Q: How does an antibody grip a surface where lysines, arginines and glutamates surround exposed aromatic rings? That is the problem at this site on CutA, an archaeal divalent-cation tolerance protein.

The target sequence: MMEETDSLVQIMTTVDSLKKAEVLARRLVEERYAACSQVLGPIKSTYWWEGRVERAEEWLIIFKTLNSLVEKATLEIERRHPYKTPEIILSGPHEASEGYLKWIKQVLGSE

The starting antibody Fv: VH: QVQLVQSGAEVKKPGASVKVSCKAFGYTFTSHSIHWVRQAPGQGLEWVGWIDAGDGKTNYAQKFQGRVTMTRDTSISTAYMELSRLRSDDTAVYYCARDGKDPRGPYPIGYWGQGTMVTVSS VL: DIQMTQSPSSVSASVGDRVTIACRASQSIDFLLNWYQQRPGKAPQLLIYAADELASGVPSRFSGSGSGTDFTLTINSLQPEDFATYYCQQILGRHGTFGGGTKLEIK

The two are predicted to dock like this:
């Protein structure tokens, strides 16, 4: 029903430690908020903070999930994130190969 | 250089309200949250809640829902905690504390005020 | 609500000793745990954040470990200034439940 129109969405977030990124990445997949995740890094972040340009080393996490789970997944990322104001960016809906989308739907308990 | 200066000690009767202030120095007040933590004499730390100084959003511990109100005045970089319907077991030192250096970084409570003693006695 | 249980409630030790303090959460909080030191008559001070990251200016004799529900603070080679009360705090969901505290006293 809703699964027939469900689509692939990516959720991106960053943390300042590889160890913490791997914990967060694993938690969301284990709890079935995402079918898989990738951790990329280190990355060099540059941003404005208190009137100055700041620099930090971070790790990017990309979650693959379904549009129908995005709200719940985002709330869980926020709940478990070590930052006060974490970067959480949604990308999608995405087209995906039929086999890949079918696998995601199967893993997340819709089919 | 970050400094939080709290208002002076208060003595209140049961049933009254108290409002404690916390003035911030040395950083951009609206970029951080202020936590309130209390400690009864001889007891441990008890988290009361926080207020986001930028947008005024609050989060209170369940125990204090309905009795605590946290506010701020951004023009004077000051946070407030008001506790109503005071009881003798509200007697405690009340601390304000700022979250970490950068809201995109780790979230520890890193900077503490000196504390404000509130005594509730008949 | 997440319950935080700290043990022991007090411990006696001598300068130079190694002390371990435990903190248990009633449900998994991953690495979302901080440790604080409070000396008598003073405001608390952050020691460790994110379970195992030393706060700025904290001596390396302090260390934190653990993940999930079970956490420890270890103090190697105790110094006179380390006799204080130690608190853990869980921050899952940006809440802030403290443990009951562990008072470290000089033997």

A: It has to accommodate the charges while covering the rings. Every structure and binding effect here is computed, not measured. Numbering runs sequentially along each chain, and antibody residues are marked heavy or light.

Q: What happens with heavy R104F and light G93E?

A: Heavy Arg104 forms a salt bridge with target Glu58 and lies against Tyr47 and Tyr83; light Gly93 shares a backbone hydrogen bond with target Arg79. The mutant is predicted to bind far worse. No reliable pose emerges, so the lost pairing with Glu58 is only a possible cause.

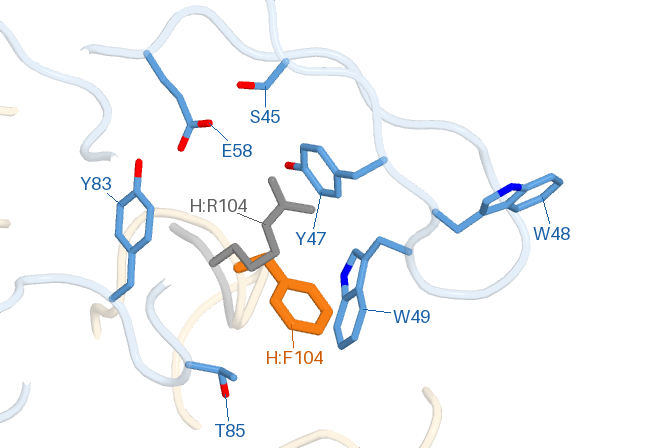
Heavy R104F near target Tyr47, Glu58 and Tyr83, with the old side chain gray, the new one orange and target residues blue. Dashes in these pictures mark polar contacts in a single prediction; the text follows the consensus of the predictions, so the two can differ.

Q: And heavy H32Y with heavy R104H?

A: Heavy His32 touches target Trp49 and hydrogen-bonds to Glu50, while heavy Arg104 pairs with target Glu58. These replacements are predicted to boost binding, and the mutant becomes the working design. Tyrosine keeps its predecessor's contacts and adds packing against Glu50; histidine hydrogen-bonds to Glu58 and rests on target Tyr47. Rings with polar groups may suit this aromatic, acidic patch, though neither replacement can be credited alone.

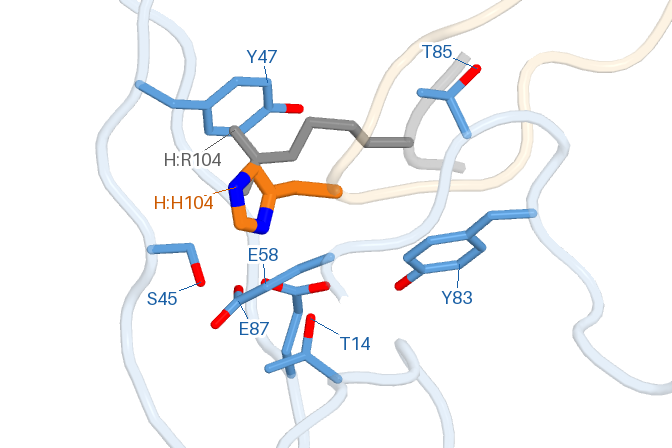
Heavy R104H beside target Tyr47, Glu58 and Glu87.

Q: What about heavy K101Y?

A: The lysine only grazes target Trp49, Lys84 and Thr85. Replacing it brings a predicted loss. Tyrosine packs against those residues, while light Arg94 loses a hydrogen bond to the target Lys84 backbone. The contacts offer no clear explanation.

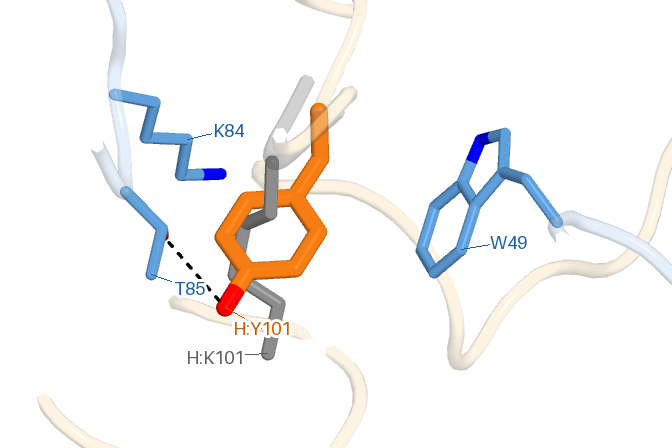
Heavy K101Y with target Trp49, Lys84 and Thr85.

Q: How do heavy H104I and G105Y fare?

A: Heavy His104 hydrogen-bonds to target Glu58 and touches Tyr47 and Glu87; heavy Gly105 brushes target Asp16 and Tyr83. The predicted loss is large, with no dependable pose. Isoleucine cannot supply that hydrogen bond, and tyrosine might crowd the loop.

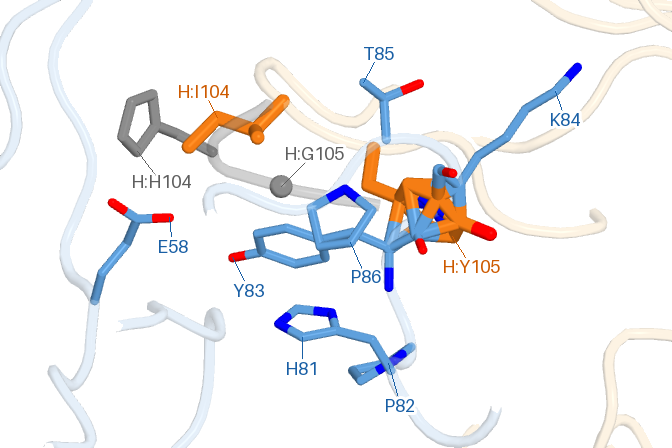
Heavy H104I and G105Y near target Glu58, Pro82 and Tyr83.

Q: What does light F31P do?

A: The phenylalanine lies against target Lys20, Val23 and Pro82. Proline is predicted to diminish binding. It scarcely reaches that patch, and neighboring light Asp30 loses its salt bridge to target Arg80. The aromatic ring probably provides nonpolar coverage that proline cannot.

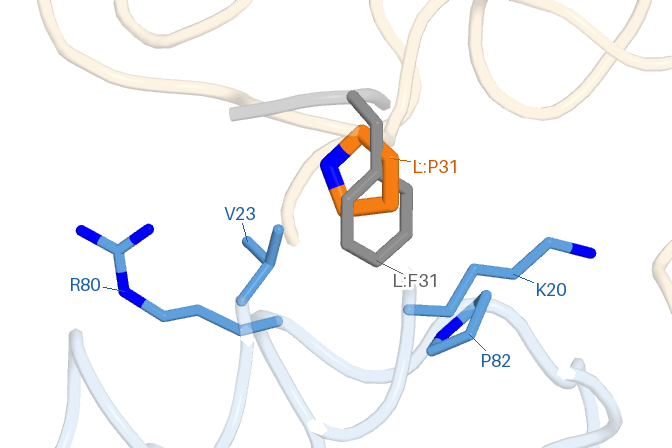
Light F31P beside target Lys20, Val23 and Pro82.

Q: Suppose the replacements are light D30W and A50W?

A: Light Asp30 pairs with target Arg27 and Arg80, and the backbone of light Ala50 hydrogen-bonds to target Lys20. This mutant is predicted to bind much worse and cannot be placed confidently. Lost charge pairing or excess bulk could be responsible.

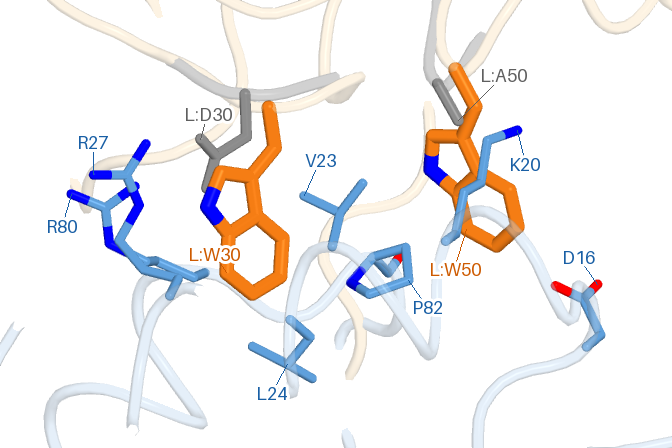
Light D30W and A50W, laid onto the earlier design's pose, near target Lys20, Arg27 and Arg80.

Q: And heavy D102I with H104L?

A: Heavy Asp102 hydrogen-bonds to target Tyr47, as heavy His104 does to target Glu58. The pair is predicted to diminish binding sharply. Isoleucine touches target Trp49 and leucine touches Tyr47, but both hydrogen bonds disappear, suggesting that hydrocarbon alone serves this stretch poorly.

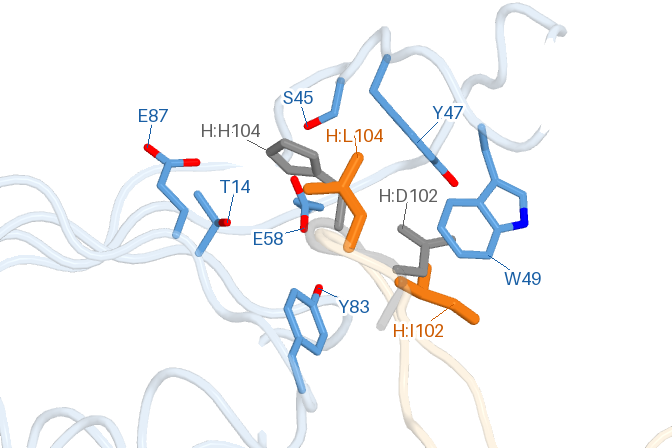
Heavy D102I and H104L with target Tyr47, Trp49 and Glu58.

Q: What comes of heavy P103F and Y107K?

A: Heavy Pro103 rests on target Trp49, which heavy Tyr107 only skims in the working design. The mutant is predicted to bind worse. Phenylalanine reaches target Trp49 and Thr85, but lysine finds no stable partner and heavy Asp102 loses target Tyr47. The larger ring may shift the loop, or the added positive charge may suit this site poorly.

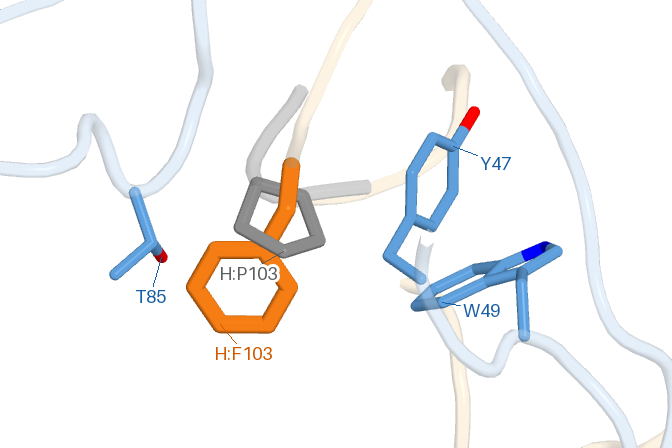
Heavy P103F near target Tyr47, Trp49 and Thr85.

Q: How about heavy G100Y?

A: The glycine makes only glancing contact with target Lys84. Tyrosine gives a large predicted loss. It finds no lasting contact, while heavy Asp99 loses packing against Lys84 and heavy Asp102 against target Tyr47. The loop may need glycine's smallness or flexibility.

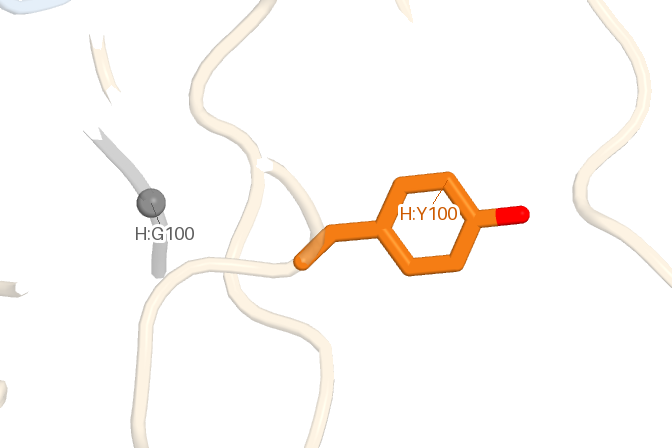
Heavy G100Y, with the old binder laid onto the new pose and no target residue close enough to draw.

Q: What follows from light D30Q and L92D?

A: Light Asp30 bridges target Arg27 and Arg80; light Leu92 lies along target Arg79 and Arg80. The replacements are predicted to diminish binding greatly, leaving no trustworthy pose. An acid at a different position apparently cannot make up for the original charge pairing and packing.

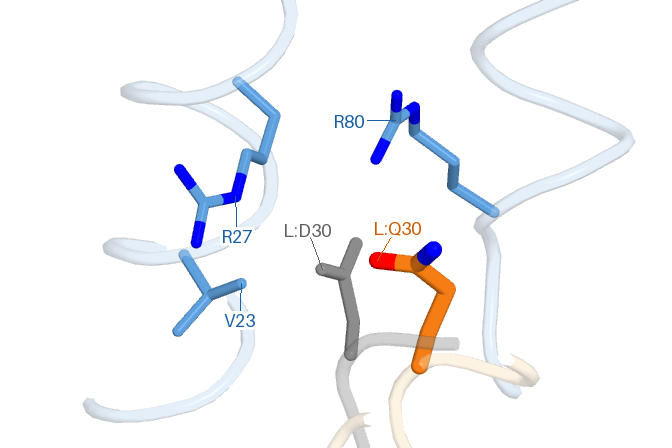
Light D30Q beside target Val23, Arg27 and Arg80.

Q: And heavy D99N?

A: The aspartate forms a salt bridge with target Lys84. With asparagine, the antibody is predicted to bind worse. The amide is similar in size yet holds no steady contact, which points to the negative charge as the useful feature.

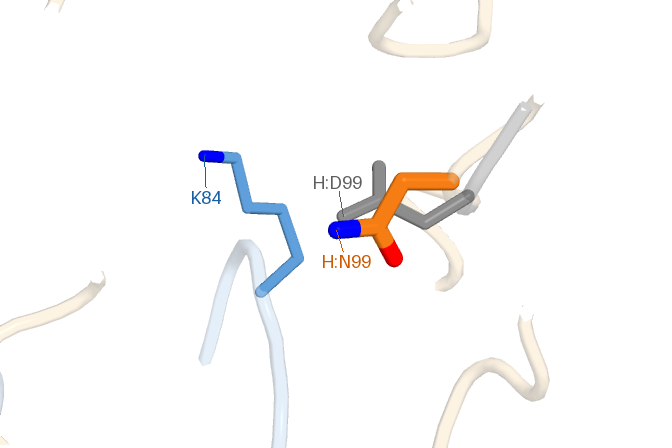
Heavy D99N with target Lys84.

Q: What do heavy D102S and P103L do?

A: Heavy Asp102 hydrogen-bonds to target Tyr47, and both old residues touch target Trp49. The result is a predicted gain, making this the working design. Serine's backbone hydrogen-bonds to the backbone of target Lys84 and Thr85, leucine covers Tyr47 and Trp49, and heavy Gly100 gains a backbone bond to Lys84. Together the replacements may let the loop settle more snugly.

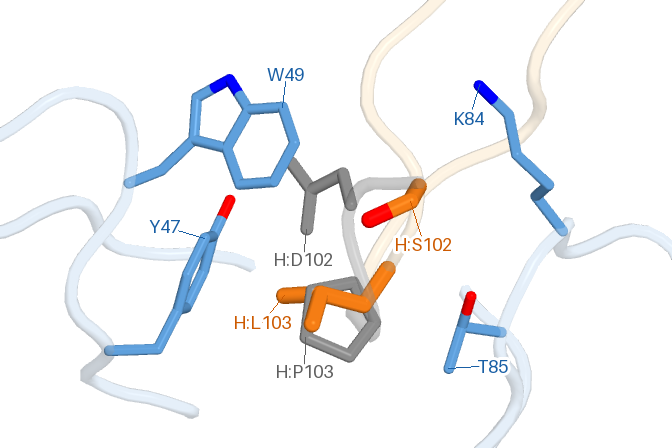
Heavy D102S and P103L among target Tyr47, Trp49, Lys84 and Thr85.

Q: How does light G93W compare?

A: The glycine bonds backbone to backbone with target Arg79. Tryptophan is predicted to diminish binding. It packs against Arg79 but gives up the hydrogen bond, perhaps because that geometry favors glycine.

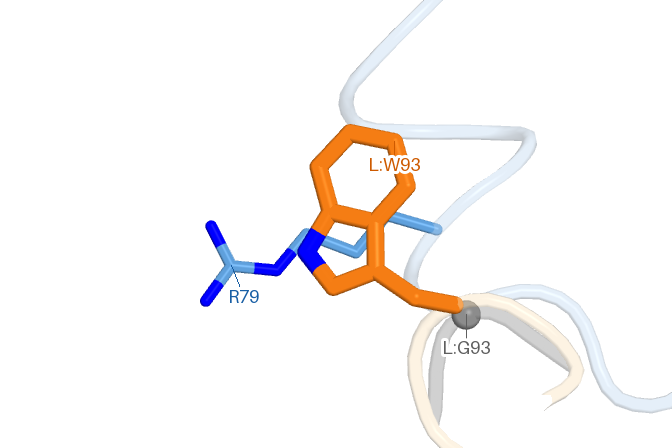
Light G93W beside target Arg79.

Q: What about heavy D99W with light I29Y?

A: Heavy Asp99 pairs with target Lys84, and light Ile29 hardly reaches target Arg80. A large predicted loss follows. Tryptophan trades the salt bridge for packing, tyrosine stays peripheral, and light Ala50 and Asp52 lose their bonds to target Lys20. This fits a need for the acid, although either replacement could contribute.

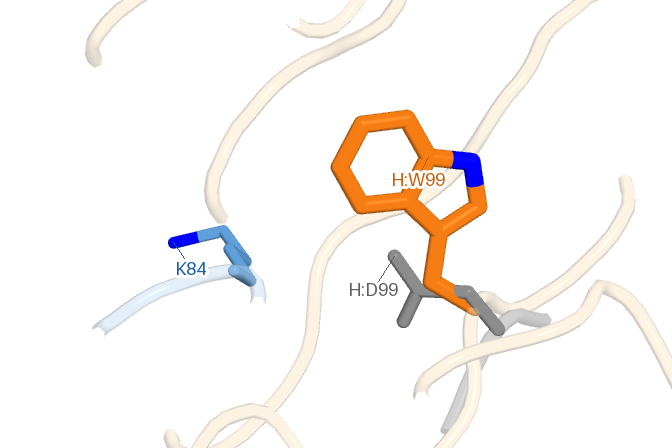
Heavy D99W with target Lys84.

Q: And heavy Y32V with light L32D?

A: Heavy Tyr32 packs and hydrogen-bonds with target Trp49 and Glu50; light Leu32 sits against target Arg80 and Pro82. The mutant is predicted to bind far worse, and its pose is uncertain. Valine probably lacks the reach, and aspartate may be a poor cover for proline.

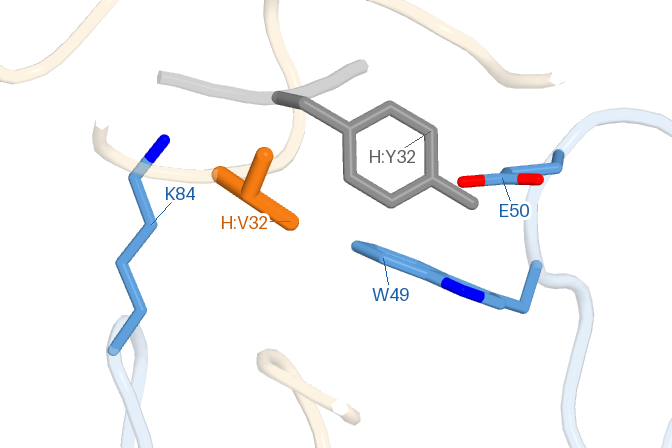
Heavy Y32V near target Trp49, Glu50 and Lys84.

Q: What is the effect of heavy G105T?

A: The glycine lightly touches target Asp16, Pro82 and Tyr83. Threonine is predicted to boost binding and joins the working design. Its own contacts remain faint, but heavy His104 gains a backbone hydrogen bond to Tyr83, heavy Pro106 meets Asp16, and heavy Leu103 exchanges target Tyr47 for Thr85. The branched side chain may help by shaping the loop.

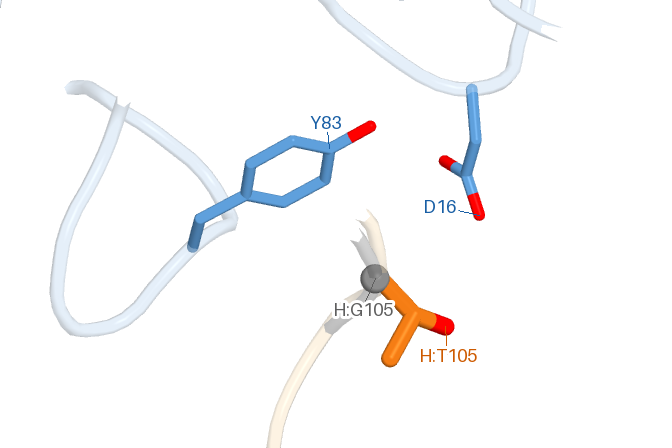
Heavy G105T near target Asp16 and Tyr83.

Q: How do heavy L103I and light L32F turn out?

A: Heavy Leu103 contacts target Trp49 and Thr85, and light Leu32 contacts target Arg80 and Pro82. This mutant is predicted to bind worse. Isoleucine adds target Tyr47 and phenylalanine adds His81, but light Ala50 and Asp52 lose their bonds to target Lys20. The extra packing may displace polar contacts elsewhere.

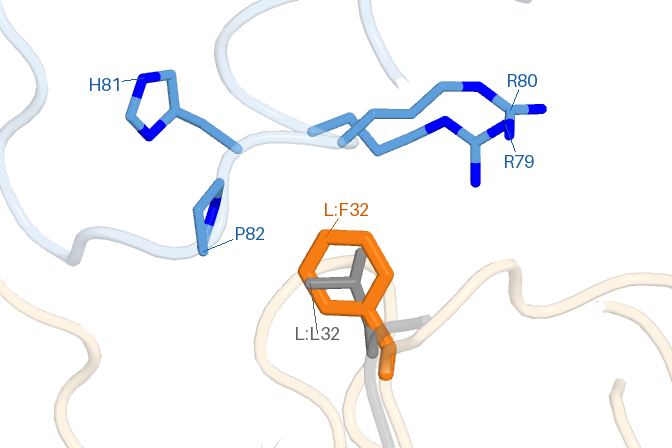
Light L32F beside target Arg80, His81 and Pro82.

Q: And heavy S31N with S102F?

A: Heavy Ser31 touches target Trp49; heavy Ser102 touches target Lys84 and bonds through its backbone to Thr85. Predicted binding is essentially unchanged, so the working design stays. Asparagine hydrogen-bonds to target Glu50, and phenylalanine adds packing while keeping the backbone bond. Heavy Thr28 and Tyr32 lose some contacts, possibly cancelling the benefit.

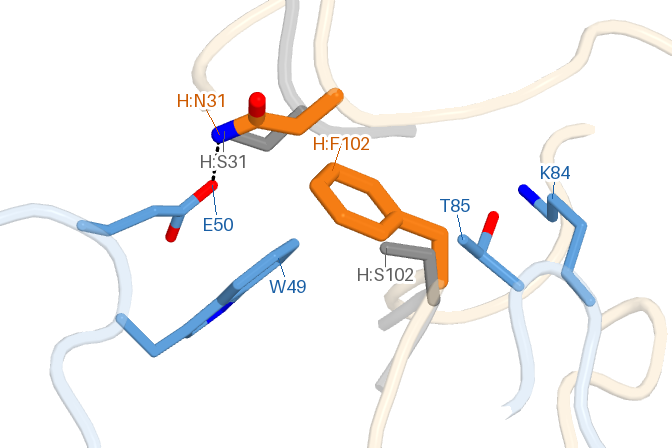
Heavy S31N and S102F with target Trp49, Glu50, Lys84 and Thr85.

Q: Which design comes out best overall?

A: The one carrying heavy H32Y, D102S, P103L, R104H and G105T, with the light chain unchanged. It is predicted to bind far better than the start, with a confidently modelled interface.

Its sequence: VH: QVQLVQSGAEVKKPGASVKVSCKAFGYTFTSYSIHWVRQAPGQGLEWVGWIDAGDGKTNYAQKFQGRVTMTRDTSISTAYMELSRLRSDDTAVYYCARDGKSLHTPYPIGYWGQGTMVTVSS VL: DIQMTQSPSSVSASVGDRVTIACRASQSIDFLLNWYQQRPGKAPQLLIYAADELASGVPSRFSGSGSGTDFTLTINSLQPEDFATYYCQQILGRHGTFGGGTKLEIK

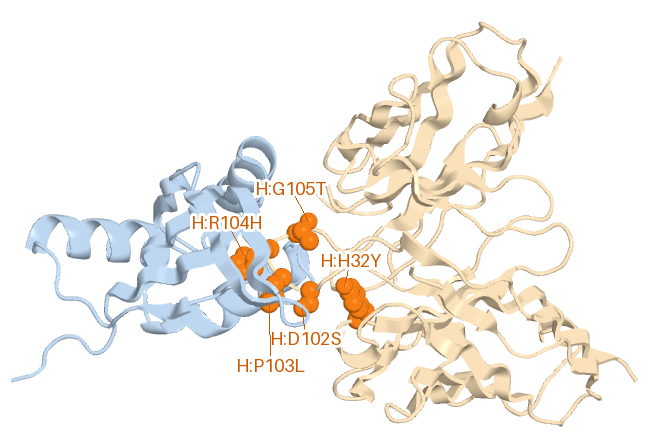
The whole final complex, with the target pale blue, the binder pale orange and side chains that differ from the start as orange spheres.

Q: So what does this target want from a binder?

A: The predictions favor acids facing its positive charges: heavy Asp99 at target Lys84 and, less directly supported, light Asp30 at target Arg27 and Arg80. They favor hydrogen-bonding rings, with heavy Tyr32 at target Trp49 and Glu50, and heavy His104 at target Tyr47 and Glu58. Nonpolar cover comes from heavy Leu103 on target Trp49, and light Phe31 and Leu32 around target Pro82. Heavy position 102 offers its backbone to target Thr85 and seems tolerant of size, while heavy Thr105 appears to shape the loop.

They disfavor removing those acids, putting a purely nonpolar side chain at heavy 104, or replacing heavy Gly100 or light Gly93 with a bulky ring. Added packing seldom brings a predicted gain here when it costs polar contacts without supplying new ones.